A glutamine projecting from a helix of ribosomal protein L7Ae, from Eubacteriales, marks the centre of this binding site. Beside it lies a nonpolar patch of leucine, valine, alanine and cysteine, and farther along is the target's charged C-terminal end. The binder is a nanobody (VHH). All structures here are computed rather than measured, as is every verdict on whether a mutation strengthens, weakens or preserves binding.

Target sequence: MKNQVLSLLGIARRAGRLSLGHDAVDEALKKREAKLIILARDVSARTATHAQKAAQQAEIPCLALADGMEEIGMALGKKAGVIAVNDQGFAKRLTELANEAADKREG

Starting nanobody: EVQLVESGGGLVQPGGSLRLSCAASGRTSSIKAMAWYRQAPGKGRELVAGIRSDGSTHYADSVKGRFTISRDNAKNTLYLQMNSLRPEDTAVYYCAAALFESRLRLRELEQFFPYWGQGTLVTVSS

Numbering runs sequentially along each chain and follows no antibody scheme. In the starting model, the binder's CDR3 supplies most of the interface, with Leu99, Phe100, Phe112 and Pro114 gathered around that glutamine, target Gln52. CDR1 meets target Gln56, and CDR2 reaches target Glu106. Each mutant is built on and compared with the working design, meaning the best design so far.

## Mutant 1: Phe112Val

The predicted effect of Phe112Val on affinity is detrimental. In the working design, this CDR3 phenylalanine rests against target Leu39, Arg41, Val43, Ala48 and Ala64, while its backbone hydrogen-bonds to target Gln52. Valine is also hydrophobic, but probably too short to span that surface. The mutant has no reliable modelled pose, so this is an inference from the original contacts. Phe112 stays.

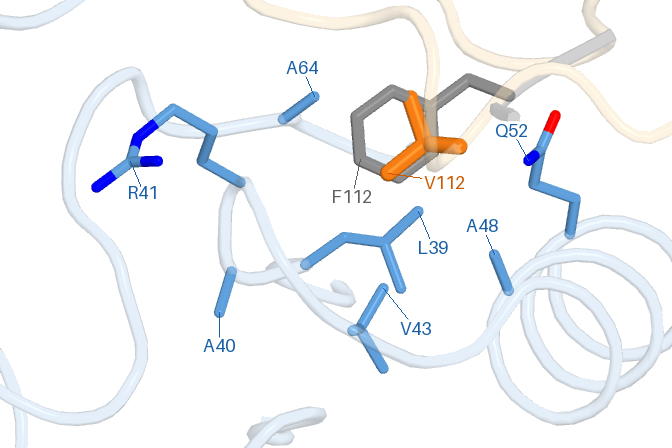
Binder Phe112Val among target Leu39, Arg41, Val43, Ala48 and Ala64, with the old side chain gray, the new one orange and target residues blue. Each close-up shows one of several predicted models, with close polar atoms joined by dashes; only those that persist from model to model count as bonds in the text.

## Mutant 2: Arg103His

With Arg103His in place, the nanobody is predicted to engage the target less well than the working design does. Binder Arg103, in CDR3, lies against target Ala102 and forms a salt bridge with target Asp103. Histidine is shorter and mostly uncharged at neutral pH, so it may lack both the reach and the charge for this spot. Its own contacts are uncertain, and the arginine is kept.

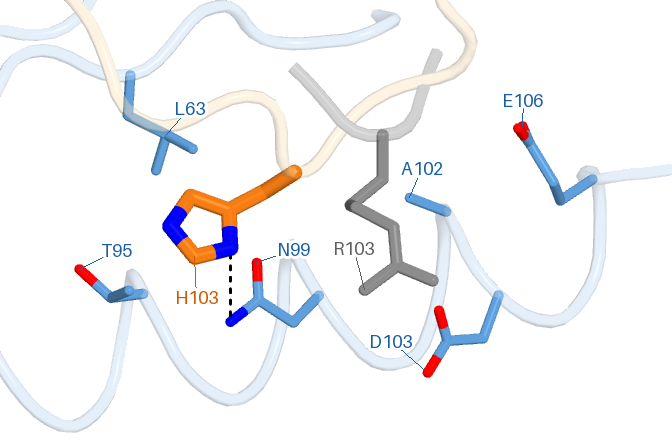
Binder Arg103His, shown with target Asn99, Ala102, Asp103 and Glu106.

## Mutant 3: Leu99Trp

With Leu99Trp, affinity for the target is expected to decrease. Binder Leu99, early in CDR3, lies across target Gln52 and Gln56, a helical turn apart, and its backbone hydrogen-bonds to Gln52. A bulky indole may not fit so close to the helix, although the mutant cannot be placed firmly enough to show a clash. The mutation is dropped.

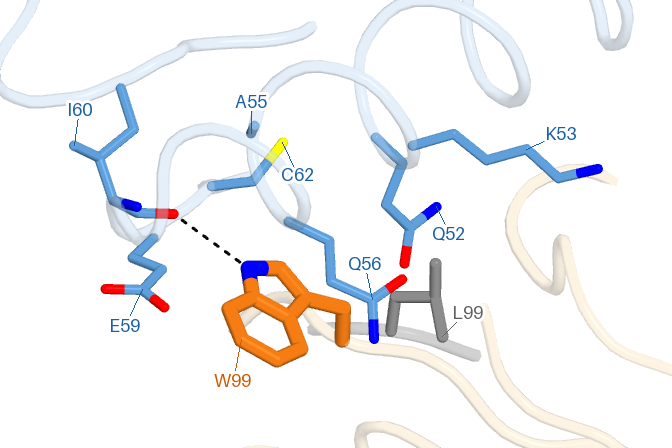
Binder Leu99Trp beside target Gln52, Lys53, Gln56 and Cys62.

## Mutant 4: Gln111Ile

The computed effect of Gln111Ile on affinity is unfavorable. This CDR3 glutamine hydrogen-bonds to the backbone of target Arg41 and leans on target Ala45. An isoleucine side chain cannot make that bond, which plausibly accounts for the setback. No dependable pose emerges for the mutant, and Gln111 remains.

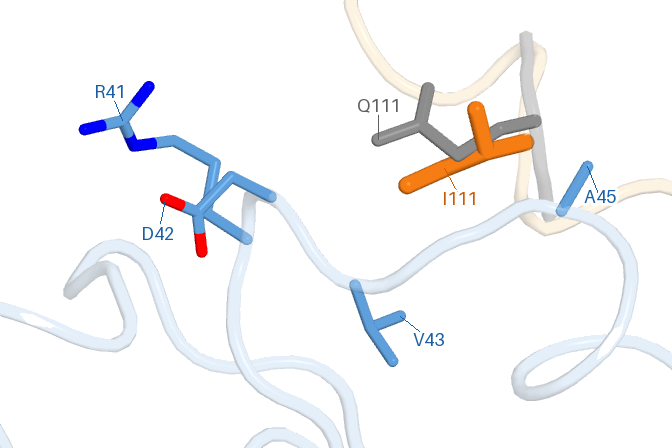
Binder Gln111Ile near target Arg41, Asp42, Val43 and Ala45.

## Mutant 5: Ser30Asn and Leu99Asn

Carrying Ser30Asn and Leu99Asn, the nanobody is predicted to engage the target far worse than the working design. Binder Ser30, in CDR1, touches and hydrogen-bonds to target Gln56, which binder Leu99 also contacts. Asparagine adds bulk at the first position and removes nonpolar surface at the second, so both could disturb the fit against the helix. The mutant's placement is unresolved, and the loss cannot be assigned to either mutation alone. Neither is kept.

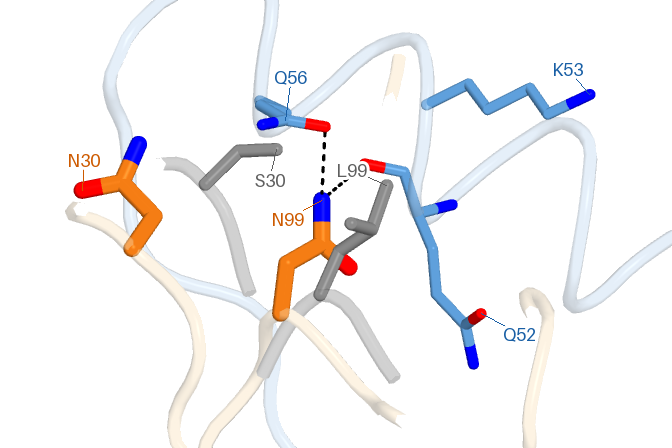
Binder Leu99Asn and Ser30Asn alongside target Gln52, Lys53 and Gln56.

## Mutant 6: Ser30Thr and Phe112His

When Ser30Thr and Phe112His are made together, affinity is expected to fall. Threonine retains the hydroxyl of binder Ser30 but adds a methyl group near target Gln56. Histidine retains a ring at binder position 112, though a smaller, more polar one that seems ill suited to target Leu39 and Val43. That reading agrees with the valine result, but there is no trustworthy pose and the threonine may contribute. Both are set aside.

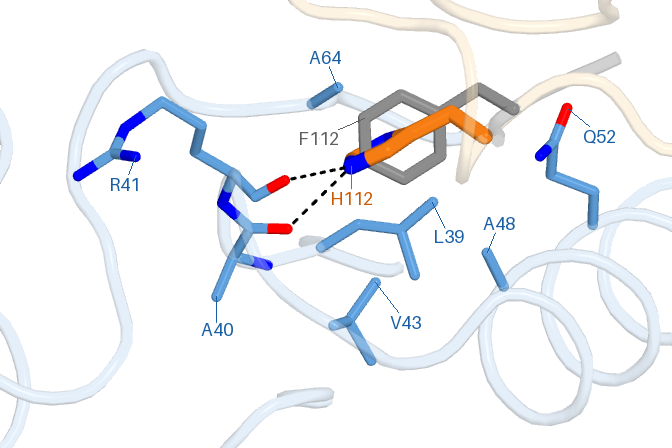
Binder Phe112His with target Leu39, Arg41, Val43, Ala48, Gln52 and Ala64.

## Mutant 7: Phe100Met

The predicted effect of Phe100Met on affinity is beneficial. The CDR3 phenylalanine contacts target Leu39, Gln52, Cys62, Leu63 and Ala64, of which methionine retains Gln52, Cys62 and Ala64. Binder Arg103 also loses its contact with target Ala102, so the contacts alone do not explain the gain. One possibility is that a slimmer nonpolar side chain lets the loop settle more comfortably against the target's strand. Met100 enters the working design.

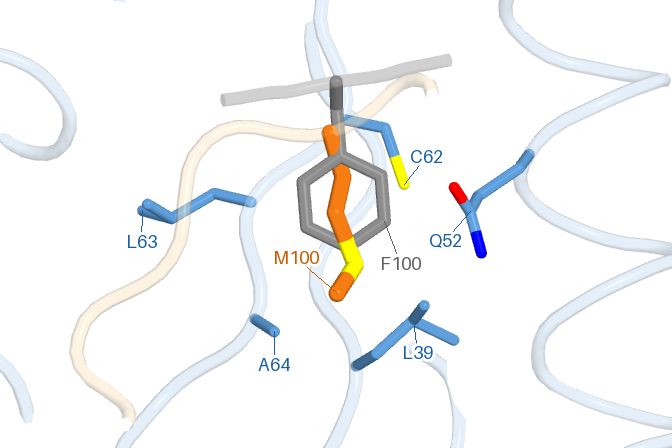
Binder Phe100Met facing target Leu39, Gln52, Cys62, Leu63 and Ala64.

## Mutant 8: Gln111Trp

With Gln111Trp in place, modelled binding is far worse than for the working design. At this stage binder Gln111 rests on target Ala45, without a steady hydrogen bond to target Arg41. Tryptophan offers much more surface, but its rigid rings may find no room beside the target's loop, and the mutant takes up no convincing pose. Glutamine, slender and polar at its tip, is retained.

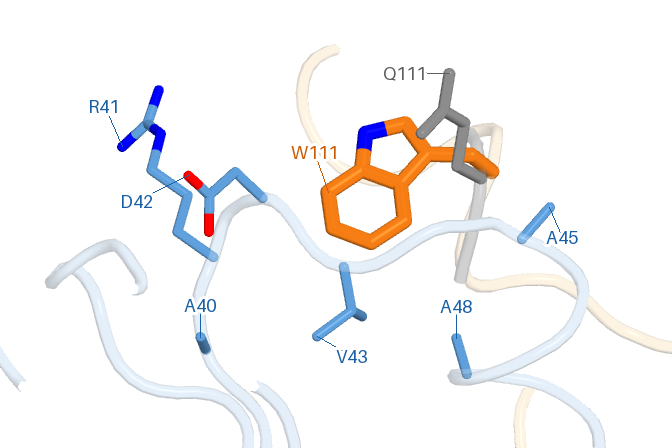
Binder Gln111Trp next to target Arg41, Asp42, Val43, Ala45 and Ala48.

## Mutant 9: Leu106Phe

Following Leu106Phe, affinity for the target is expected to increase. Neither leucine nor phenylalanine at this CDR3 position makes lasting contact with the target. The new interaction lies elsewhere, a hydrogen bond from the backbone of binder framework residue Glu1 to target Gln56. The benefit may be indirect, perhaps through the ring supporting the fold of CDR3, but the contacts do not establish this. Phe106 is carried forward.

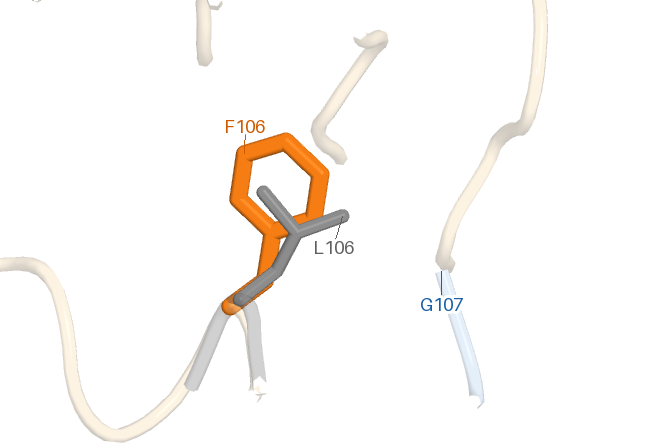
Binder Leu106Phe, shown with target Gly107.

## Mutant 10: Leu99Ile

For affinity, Leu99Ile is computed to be detrimental. Isoleucine preserves both the packing against target Gln52 and Gln56 and the backbone hydrogen bond to Gln52. Farther along CDR3, binder Arg103 gains contact with target Leu65 and bonds through its backbone to target Arg105, while the binder's own Arg105 comes close to that same target arginine. Repulsion between them, or awkward branching near the backbone at position 99, could be responsible. Leu99 stays.

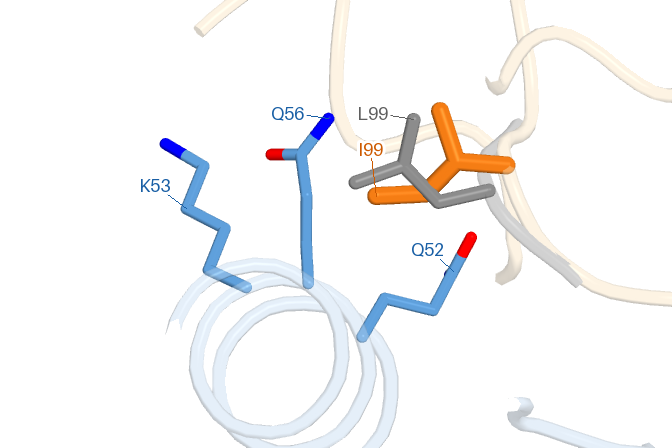
Binder Leu99Ile against target Gln52, Lys53 and Gln56.

## Mutant 11: Arg105Asn

With Arg105Asn in CDR3, the nanobody is predicted to hold the target less well than the working design. Old and new side chains alike only graze target Glu106, and binder Arg103 picks up a contact with target Leu65, so direct contacts explain little. The lost positive charge may matter near the acidic target residues Asp103 and Glu106. The binder keeps Arg105.

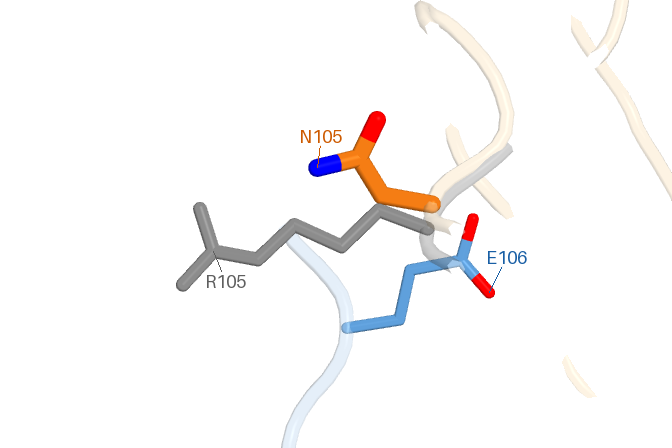
Binder Arg105Asn near target Glu106.

## Mutant 12: Arg103Ile

With Arg103Ile, affinity is expected to drop. In the current working design, binder Arg103 touches target Ala98 and shares a backbone-to-backbone hydrogen bond with target Ala64. Isoleucine keeps both, adds packing against target Leu65 and Ala101, and bonds through its backbone to target Arg105. Meanwhile, binder Glu1 loses its bond to target Gln56.

Extra local contacts therefore do not guarantee a better design. Together with the histidine result, this suggests that arginine's charge or reach is useful here, and it is retained.

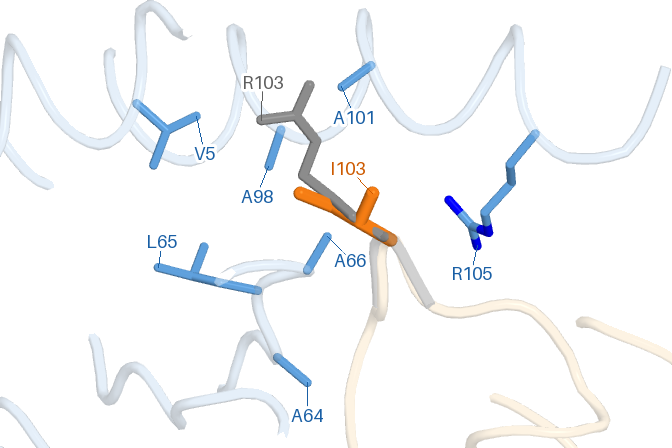
Binder Arg103Ile among target Ala64, Leu65, Ala98, Ala101 and Arg105.

## Mutant 13: His58Tyr and Ser102Thr

The joint effect of His58Tyr and Ser102Thr on affinity is predicted to be favorable. In CDR2, histidine's hydrogen bond to the backbone of target Glu106 gives way to tyrosine packing against that residue. In CDR3, serine only brushes target Ala64, whereas threonine sits against it and hydrogen-bonds to its backbone. A methyl paired with a hydroxyl seems well matched to an alanine with accessible backbone.

Binder Arg103 also gains a hydrogen bond to the backbone of target Leu97, and binder Leu104 regains contact with target Ala66. Both mutations join the working design, with their separate contributions unknown.

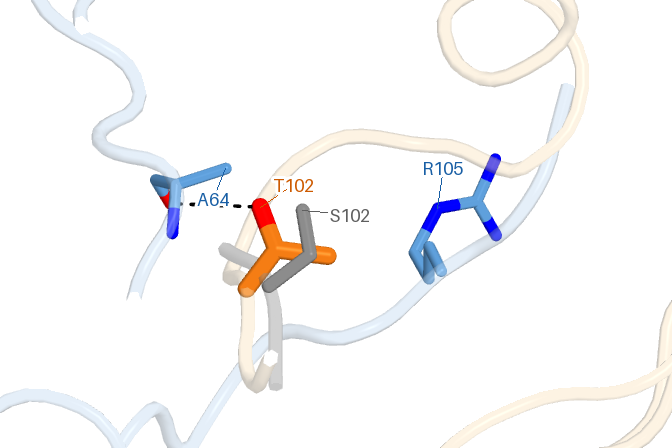
Binder Ser102Thr with target Ala64 and Arg105.

## Mutant 14: Leu99Pro

With Leu99Pro in place, predicted engagement of the target is weaker than for the working design. Proline still touches target Gln52 and Gln56, but the backbone hydrogen bond to Gln52 disappears, as does the bond from binder Arg103 to target Leu97. Proline has no backbone NH and restricts the loop's shape, either of which could explain the cost. The mutation is discarded.

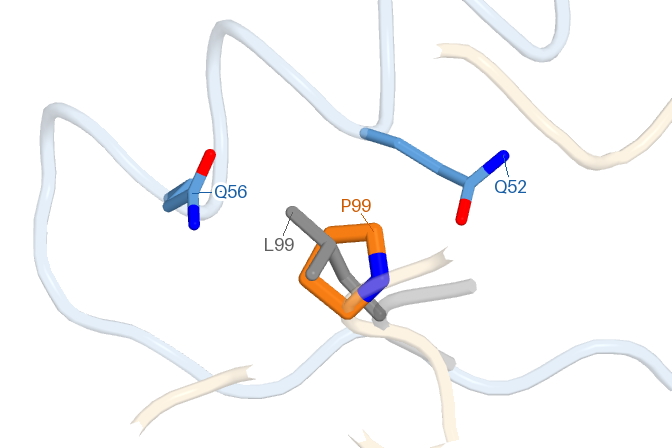
Binder Leu99Pro beside target Gln52 and Gln56.

## Mutant 15: Ser30Leu

After Ser30Leu, affinity for the target is expected to decline. Both side chains contact target Gln56, but with leucine present, the backbone of binder Arg27 loses its hydrogen bond to that glutamine. The larger residue may nudge CDR1 out of position on the helix. Ser30 remains.

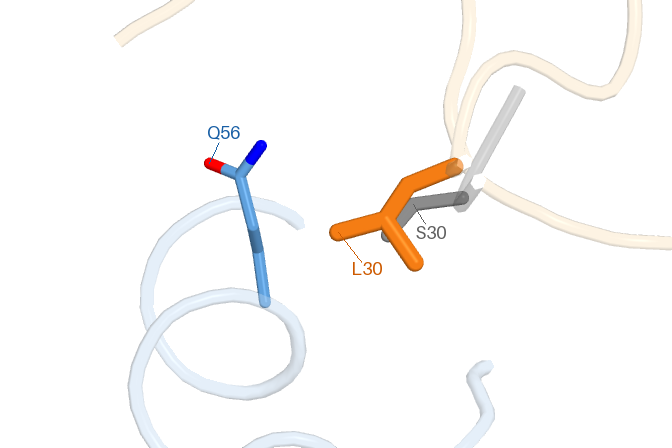
Binder Ser30Leu next to target Gln56.

## Mutant 16: Met100Ile

The computed effect of Met100Ile on affinity is beneficial. Isoleucine maintains methionine's contacts with target Gln52, Cys62 and Ala64 and adds a hydrogen bond from its own backbone to Gln52, although binder Arg103 loses its bond to target Leu97. A compact, beta-branched side chain may steady an extended backbone beside the target's strand while still covering the nonpolar patch. Ile100 is adopted.

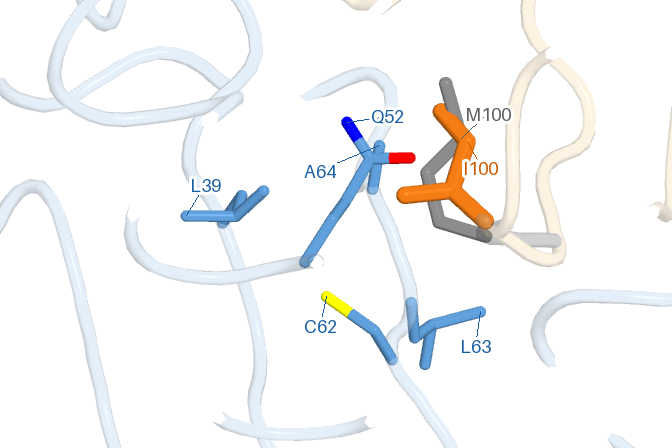
Binder Met100Ile facing target Leu39, Gln52, Cys62, Leu63 and Ala64.

## The resulting design

The best design overall carries His58Tyr, Phe100Ile (by way of methionine), Ser102Thr and Leu106Phe. It is predicted to bind far better than the starting nanobody, and its interface is modelled with confidence.

Final nanobody: EVQLVESGGGLVQPGGSLRLSCAASGRTSSIKAMAWYRQAPGKGRELVAGIRSDGSTYYADSVKGRFTISRDNAKNTLYLQMNSLRPEDTAVYYCAAALIETRLRFRELEQFFPYWGQGTLVTVSS

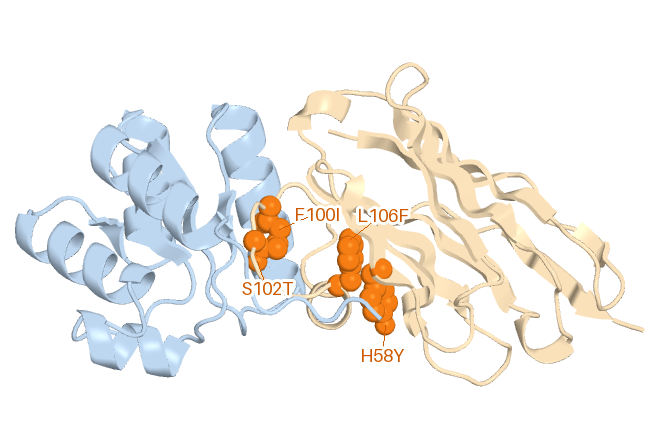
The whole final complex, with the target pale blue, the binder pale orange and side chains that differ from the start as orange spheres.

## What this target wants

The predictions favor a CDR3 that surrounds target Gln52, offering it backbone hydrogen bonds from binder positions 99, 100 and 112. Each prefers a different nonpolar shape. Leucine at 99 outperforms even isoleucine, isoleucine is the best residue tried at 100 over target Cys62 and Ala64, and phenylalanine at 112 covers the patch around target Leu39 and Val43.

Along the target's strand, the final model pairs the backbone of binder Glu101 with target Cys62 and Ala64, and binder Thr102 adds a side-chain bond to Ala64. Glu101 is untested, and Thr102 is supported only in combination with Tyr58. Elsewhere on the binder, the predictions favor a small serine at 30, glutamine at 111, arginines at 103 and 105 facing the target's C-terminal end, and phenylalanine at 106 despite its lack of steady target contact.

They disfavor added bulk at binder positions 30, 99 and 111, proline at 99, a hydrophobic replacement for Gln111, a smaller side chain at 112, and the loss of either Arg103 or Arg105.